Mutating a minibinder against a transposase zinc-ribbon protein

The target was the transposase zinc-ribbon domain-containing protein from a Deltaproteobacteria bacterium.

Target sequence: MLYNKKQQNDYPLYEDMRRDPNENRCVELLRTIRWPEGVKCPRCGGEHIIKVGHIRVFPEHKRYYCSYCRYTFSDTSMTVFHGSRLSLHKWFDAIVLWTKGSSAMDIKNRLHVTYKTAWRIRHLLQEDTLAQEISQKLLKEN

Starting minibinder: SLAELRKELEKVRKEFEKKEIPAPVLLFDADEDYERAEWLYFEAGATEEQKEAARKKRDALKAAVDKKYSPLRKPLDEMEAKVKAAEAQ

All structures and outcomes here were computed rather than measured, so real binding may differ.

The first variant made p.Arg36Lys and p.Leu40Arg in the binder's first helix. Arg36 had rested against target Val57 and hydrogen-bonded to the backbone of target Gly83, while Leu40 had only grazed target Arg85. The pair was predicted to be deleterious, so the starting design remained the baseline. No reliable binding pose emerged. Lysine may have missed the backbone bond, or the new arginine may have repelled Arg85.

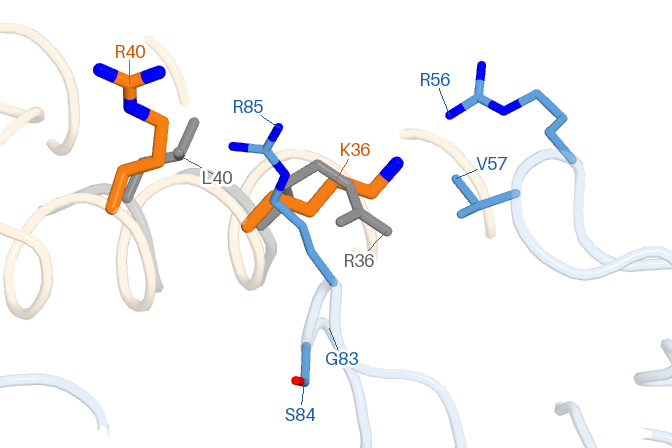
Binder mutations p.Arg36Lys and p.Leu40Arg, with old side chains gray, new ones orange, and target residues including Val57, Gly83 and Arg85 blue. Each close-up shows one of several predicted models, with close polar atoms joined by dashes; the text counts only contacts that most of the models share.

Next came p.Val12His and p.Ala23Lys, at first-helix positions with no steady target contact. These were predicted to be deleterious, and the binder's placement became uncertain. The contacts offered no explanation.

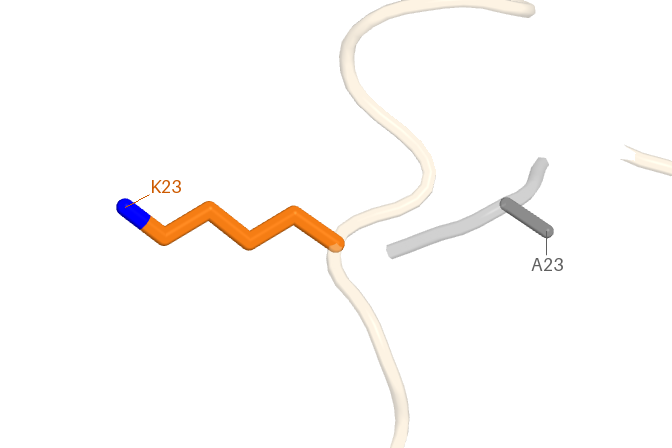
Binder mutation p.Ala23Lys, with no target residue near enough to show.

Another variant combined p.Glu17Arg, p.Phe28Trp and p.Phe42Met along the same helix. Glu17 had touched target Ile50 and hydrogen-bonded to target Ser67. Phe28 had nestled among the target's Ile55, Arg63, Thr72, Phe73, Ser74 and His82, and Phe42 had leaned on target Arg120. The prediction was deleterious, with no dependable complex. Tryptophan might have overfilled the Phe28 site, though any of the three could have been responsible.

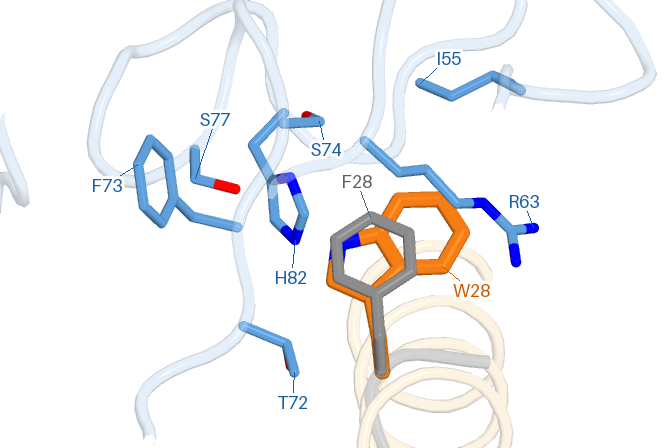
Binder mutation p.Phe28Trp among target Ile55, Arg63, Thr72, Phe73 and His82.

The mutations p.Glu32Ala and p.Leu40Ile replaced a glutamate salt-bridged to target Arg56 and the leucine near target Arg85. Together they were predicted to be deleterious. The binder found no clear position. Alanine would have given up the charge pairing while offering little packing in return, and beta-branched isoleucine generally suits helices less well than leucine.

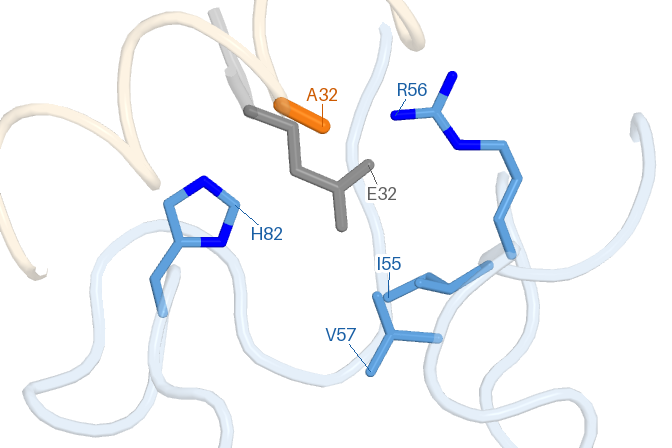
Binder mutation p.Glu32Ala near target Ile55, Arg56, Val57 and His82.

With p.Phe28Gln and p.Arg73Trp, the changes fell on the well-surrounded phenylalanine and on a second-helix arginine close to the like charge of target Arg70. This variant was predicted to be deleterious and could not be placed reliably. Losing the aromatic packing plausibly cost more than any relief from repulsion returned.

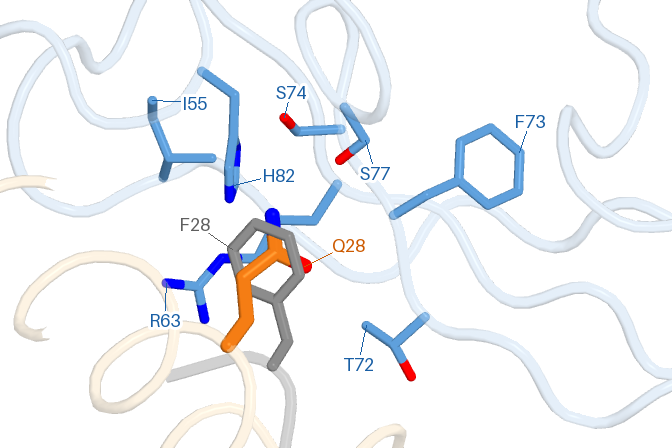
Binder mutation p.Phe28Gln among target Ile55, Arg63, Thr72, Phe73 and His82.

The single mutation p.Arg36Tyr replaced the arginine that contacted target Val57 and Gly83. It was predicted to be beneficial and became the baseline. Tyr36 lay against target Arg85, and binder Glu43 gained hydrogen bonds to target Thr114 and Thr117. Meanwhile, binder Val25 left target Arg63, and binder Trp39 lost its contacts with target His82 and Gly83. An uncharged ring probably suited this arginine-rich surface better than another positive charge.

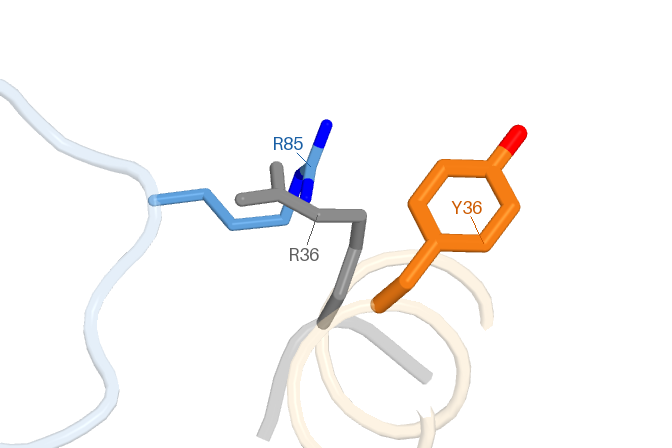
Binder mutation p.Arg36Tyr beside target Arg85.

On that baseline, p.Asp29Asn and p.Glu32Leu removed two first-helix acids, each salt-bridged to target Arg56 and Arg63. Glu32 had also touched target Ile55. The effect was predicted to be deleterious, and no trustworthy pose remained. Removing both charges may have left those arginines short of partners.

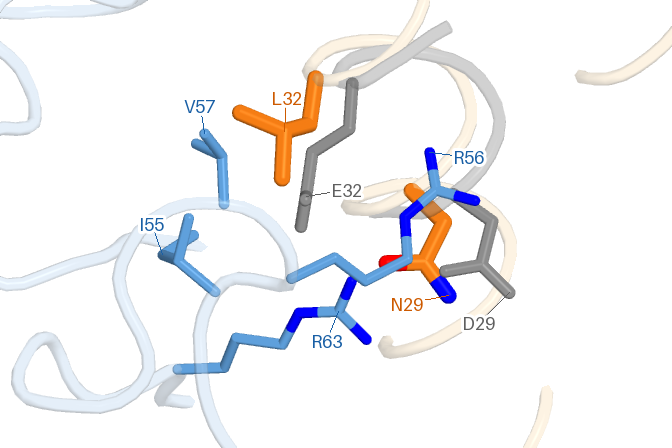
Binder mutations p.Asp29Asn and p.Glu32Leu with target Ile55, Arg56, Val57 and Arg63.

The next variant carried p.Asp29Leu, p.Asp33Pro and p.Phe42Tyr. Asp29 had paired with target Arg56 and Arg63, and Asp33 with Arg56. Phe42 had lain against target Lys116 and Arg120, with a backbone hydrogen bond to target Thr114. The set was predicted to be strongly deleterious, leaving no credible interface to inspect. Lost salt bridges and a proline within the main contact helix were the likeliest causes.

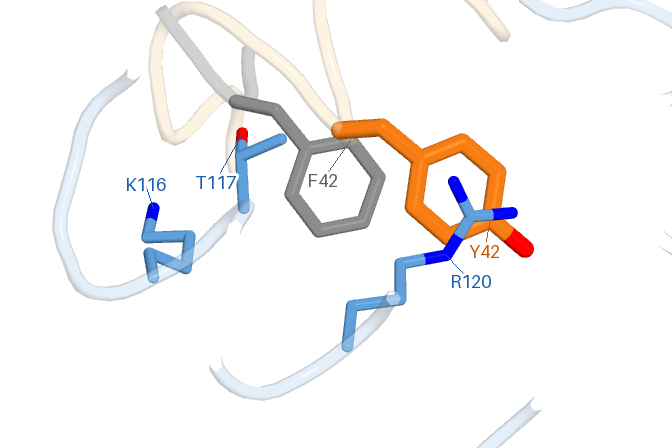
Binder mutation p.Phe42Tyr with target Lys116, Thr117 and Arg120.

Then p.Pro24Arg replaced a first-helix proline touching target Tyr65, while p.Leu61Ala shortened a second-helix residue with no steady target contact. Predicted to be strongly beneficial, both entered the baseline. Arg24 kept the Tyr65 contact despite lying near the positive target Arg70. Binder Glu20 gained a salt bridge to Arg70, binder Val25 regained target Arg63, and binder Glu17 shifted from target Ile50 to Tyr65. Proline lacks the backbone amide hydrogen a helix uses, so its removal may have let this stretch sit better, although neither mutation was tested alone.

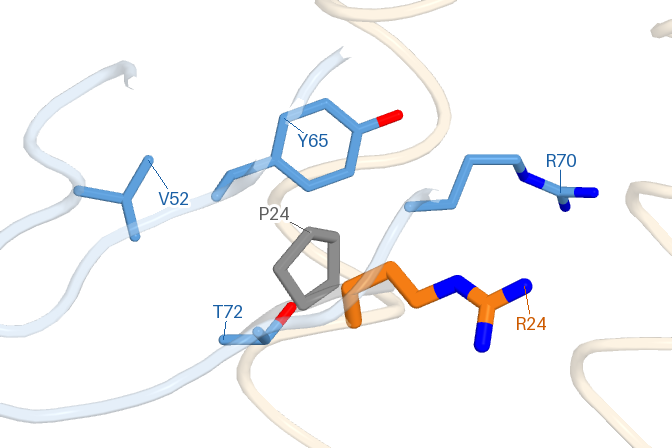
Binder mutation p.Pro24Arg with target Val52, Tyr65, Arg70 and Thr72.

Further along the first helix came p.Glu32Asp, p.Trp39Phe and p.Glu43Arg. Glu32 by now only brushed target Arg56, His82 and Arg85. Trp39 had spread across the target's Gly83, Ser84, Trp91, Thr117, Arg120 and Leu124, while Glu43 had touched target Lys116 and hydrogen-bonded to Thr117. The prediction was strongly deleterious, and the binding pose was unresolved. Phenylalanine may have been too small to replace the indole, or the added positive charge may have been unwelcome.

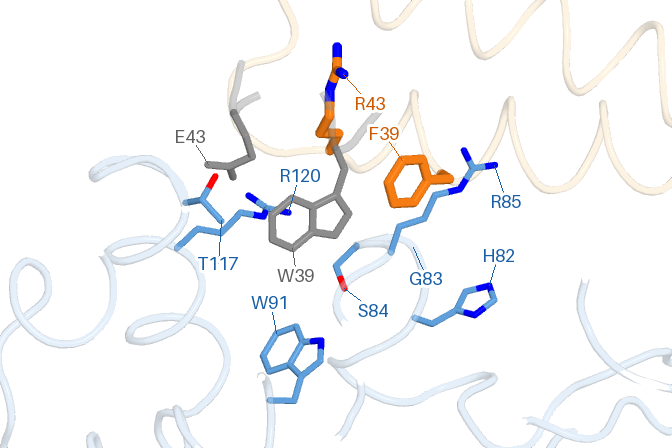
Binder mutations p.Trp39Phe and p.Glu43Arg with target Gly83, Ser84, Trp91, Thr117 and Arg120.

Another variant joined p.Glu20Asp with p.Lys68Glu and p.Arg73Gln. Glu20 had hydrogen-bonded to target Tyr65 and salt-bridged to target Arg70. On the second helix, Lys68 had no steady partner and Arg73 sat near Arg70. The combination was predicted to be neutral and was not kept. Asp20 retained the Tyr65 bond and packed against that ring without the salt bridge, while binder Phe16 met Arg70 and Gln73 just reached it. Gains and losses may have cancelled.

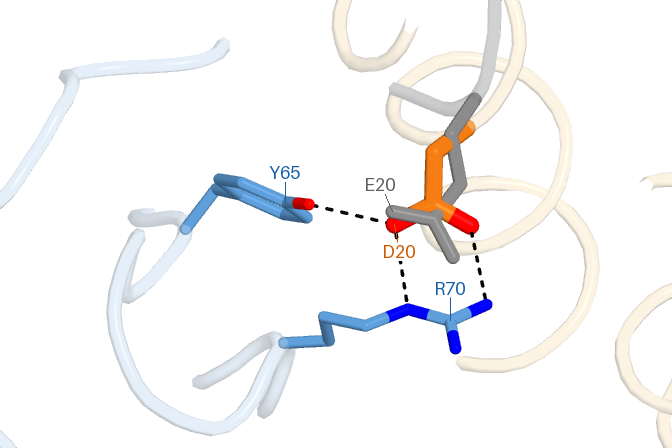
Binder mutation p.Glu20Asp with target Tyr65 and Arg70.

Tested alone, p.Glu43Arg replaced the glutamate that touched target Lys116 and hydrogen-bonded to target Thr117. It was predicted to be neutral, and the baseline kept Glu43. Arg43 still leaned on Thr117 without the hydrogen bonds, suggesting that they were dispensable. The earlier setback involving this mutation therefore probably depended on p.Trp39Phe or p.Glu32Asp.

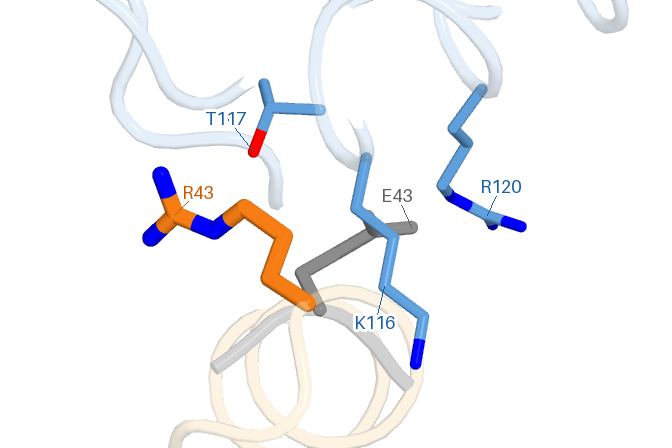
Binder mutation p.Glu43Arg with target Lys116, Thr117 and Arg120.

Next, p.Glu32Leu was combined with p.Ala46Gly in the loop and p.Asp66Arg in the second helix. Glu32 had only skimmed the target, and the other two had no steady contact. This variant was predicted to be beneficial, and all three were carried forward. Leu32 settled against target Ile55, binder Tyr36 added target Val57 and Gly83, and binder Glu35 also reached Gly83. Binder Asp29, Asp33 and Trp39 lost contacts with target Arg56, Arg85 and Gly83, respectively. Hydrophobic packing may have been worth more than a loosely engaged acid, though leucine's share was not isolated. Its earlier, deleterious appearance had come when Glu32 still made salt bridges and Asp29 was removed too.

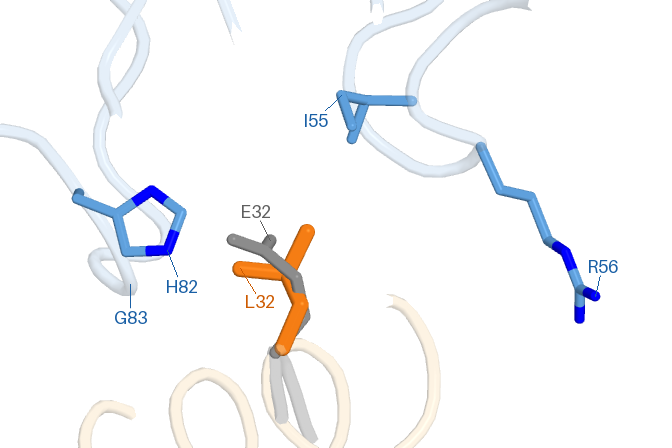
Binder mutation p.Glu32Leu with target Ile55, Arg56, His82 and Gly83.

The mutations p.Glu17Gln and p.Glu35Gln turned two first-helix acids into amides. Glu17 had touched target Tyr65 and hydrogen-bonded to target Ser67, and Glu35 had rested on target Gly83. The pair was predicted to be strongly deleterious. Gln17 kept Tyr65 but lost Ser67, Gln35 hydrogen-bonded to target His82, and binder Trp39 came away from target Trp91, Thr117 and Arg120. Negative charge at one or both positions may have helped seat the helix on this basic surface.

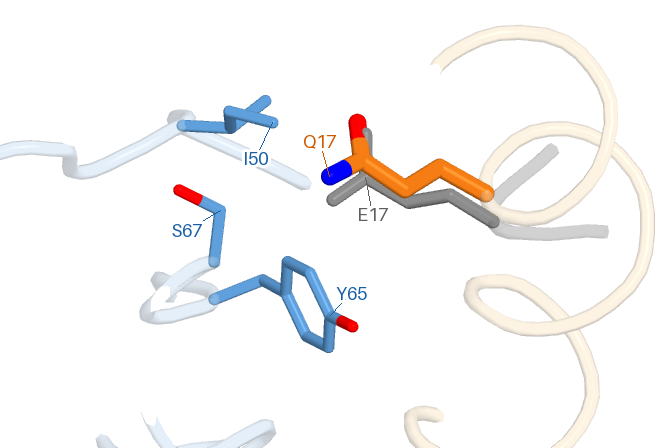
Binder mutation p.Glu17Gln with target Ile50, Tyr65 and Ser67.

A further variant made p.Leu32Tyr, p.Trp39Val and p.Phe42Gln. Leu32 had contacted target Ile55, Trp39 had covered the target's Ser84, Arg85, Trp91, Thr117 and Arg120, and Phe42 had lain along target Lys116 and Arg120. These mutations were predicted to be strongly deleterious, and no convincing complex formed. Removing both rings probably stripped this end of the helix of its packing, and tyrosine may also have crowded Ile55.

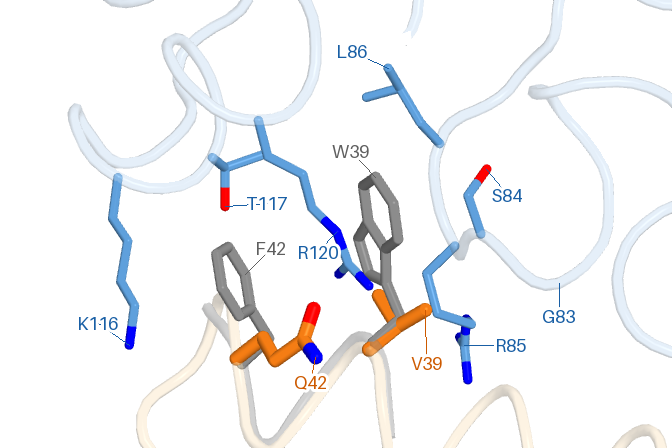
Binder mutations p.Trp39Val and p.Phe42Gln with target Ser84, Arg85, Lys116, Thr117 and Arg120.

The charge reversal p.Lys57Glu fell on a second-helix residue without a steady target contact. It was predicted to be neutral and was left behind. Glu57 found no partner either, suggesting that extra negative charge did little at this spot.

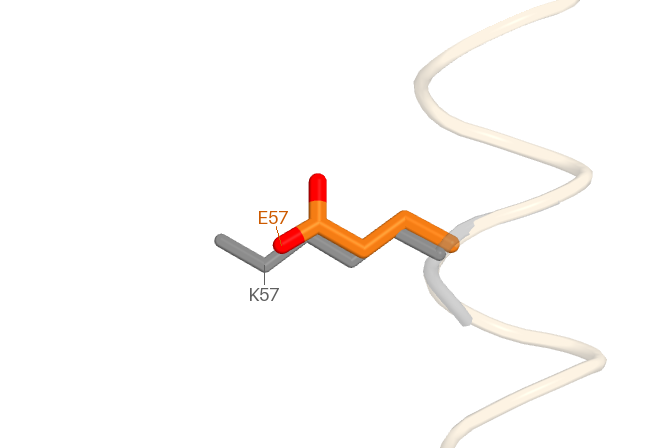
Binder mutation p.Lys57Glu, with no target residue near enough to show.

The pair p.Glu20Asp and p.Glu35Asp shortened two first-helix acids. Glu20 had engaged target Tyr65 and Arg70, and Glu35 had touched target Gly83. The prediction was beneficial, and the variant became the baseline. Asp20 kept both the Tyr65 hydrogen bond and the Arg70 salt bridge while its packing moved to Tyr65. Asp35 stayed on Gly83, and binder Trp39 lost target Trp91. Keeping the salt bridge may have distinguished this from the neutral variant containing Asp20, but the gain could equally have come from Asp35.

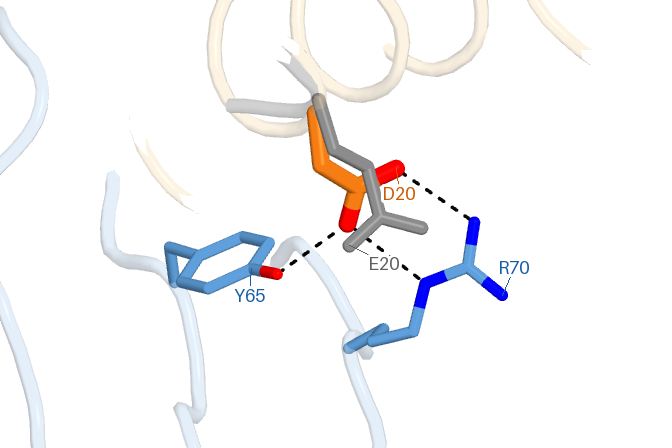
Binder mutation p.Glu20Asp beside target Tyr65 and Arg70.

That variant was the best overall. Its accumulated mutations, p.Glu20Asp, p.Pro24Arg, p.Glu32Leu, p.Glu35Asp, p.Arg36Tyr, p.Ala46Gly, p.Leu61Ala and p.Asp66Arg, were together predicted to be strongly beneficial relative to the start, and its interface was modelled with confidence.

Final sequence: SLAELRKELEKVRKEFEKKDIPARVLLFDADLDYDYAEWLYFEAGGTEEQKEAARKKRDAAKAAVRKKYSPLRKPLDEMEAKVKAAEAQ

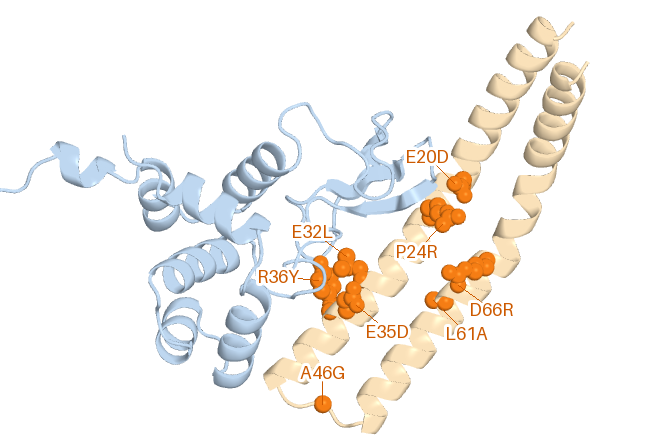
The whole final complex, with the target pale blue, the binder pale orange and side chains that differ from the start as orange spheres.

Against this target, the predictions favored a long contact helix offering acids to a positively charged surface. In the final model, binder Asp20, Asp29, Asp33 and Glu38 paired with target Arg70, Arg63, Arg56 and Arg120, respectively. Binder Glu17 hydrogen-bonded to target Ser67, and binder Asp35 lay against target Gly83.

Between the acids, the predictions favored nonpolar and aromatic side chains. The binder's Ile21, Val25 and Leu32 covered the target's Ile50, Val52 and Ile55, and binder Phe28 filled the site around target Phe73 and His82. The binder's Tyr36, Trp39 and Phe42 spanned the target's Gly83 to Arg85 loop and its helix bearing Lys116 and Arg120. Binder positions 43 and 57 tolerated charge reversal.

The changes to avoid, inferred mostly from combined mutations, were proline within the contact helix, replacement of binder Phe28, Trp39 or Phe42, and loss of negative charge at binder position 29 or at positions 17 and 35 together. At binder position 36, near target Arg85, the predictions preferred tyrosine's ring to a positive charge.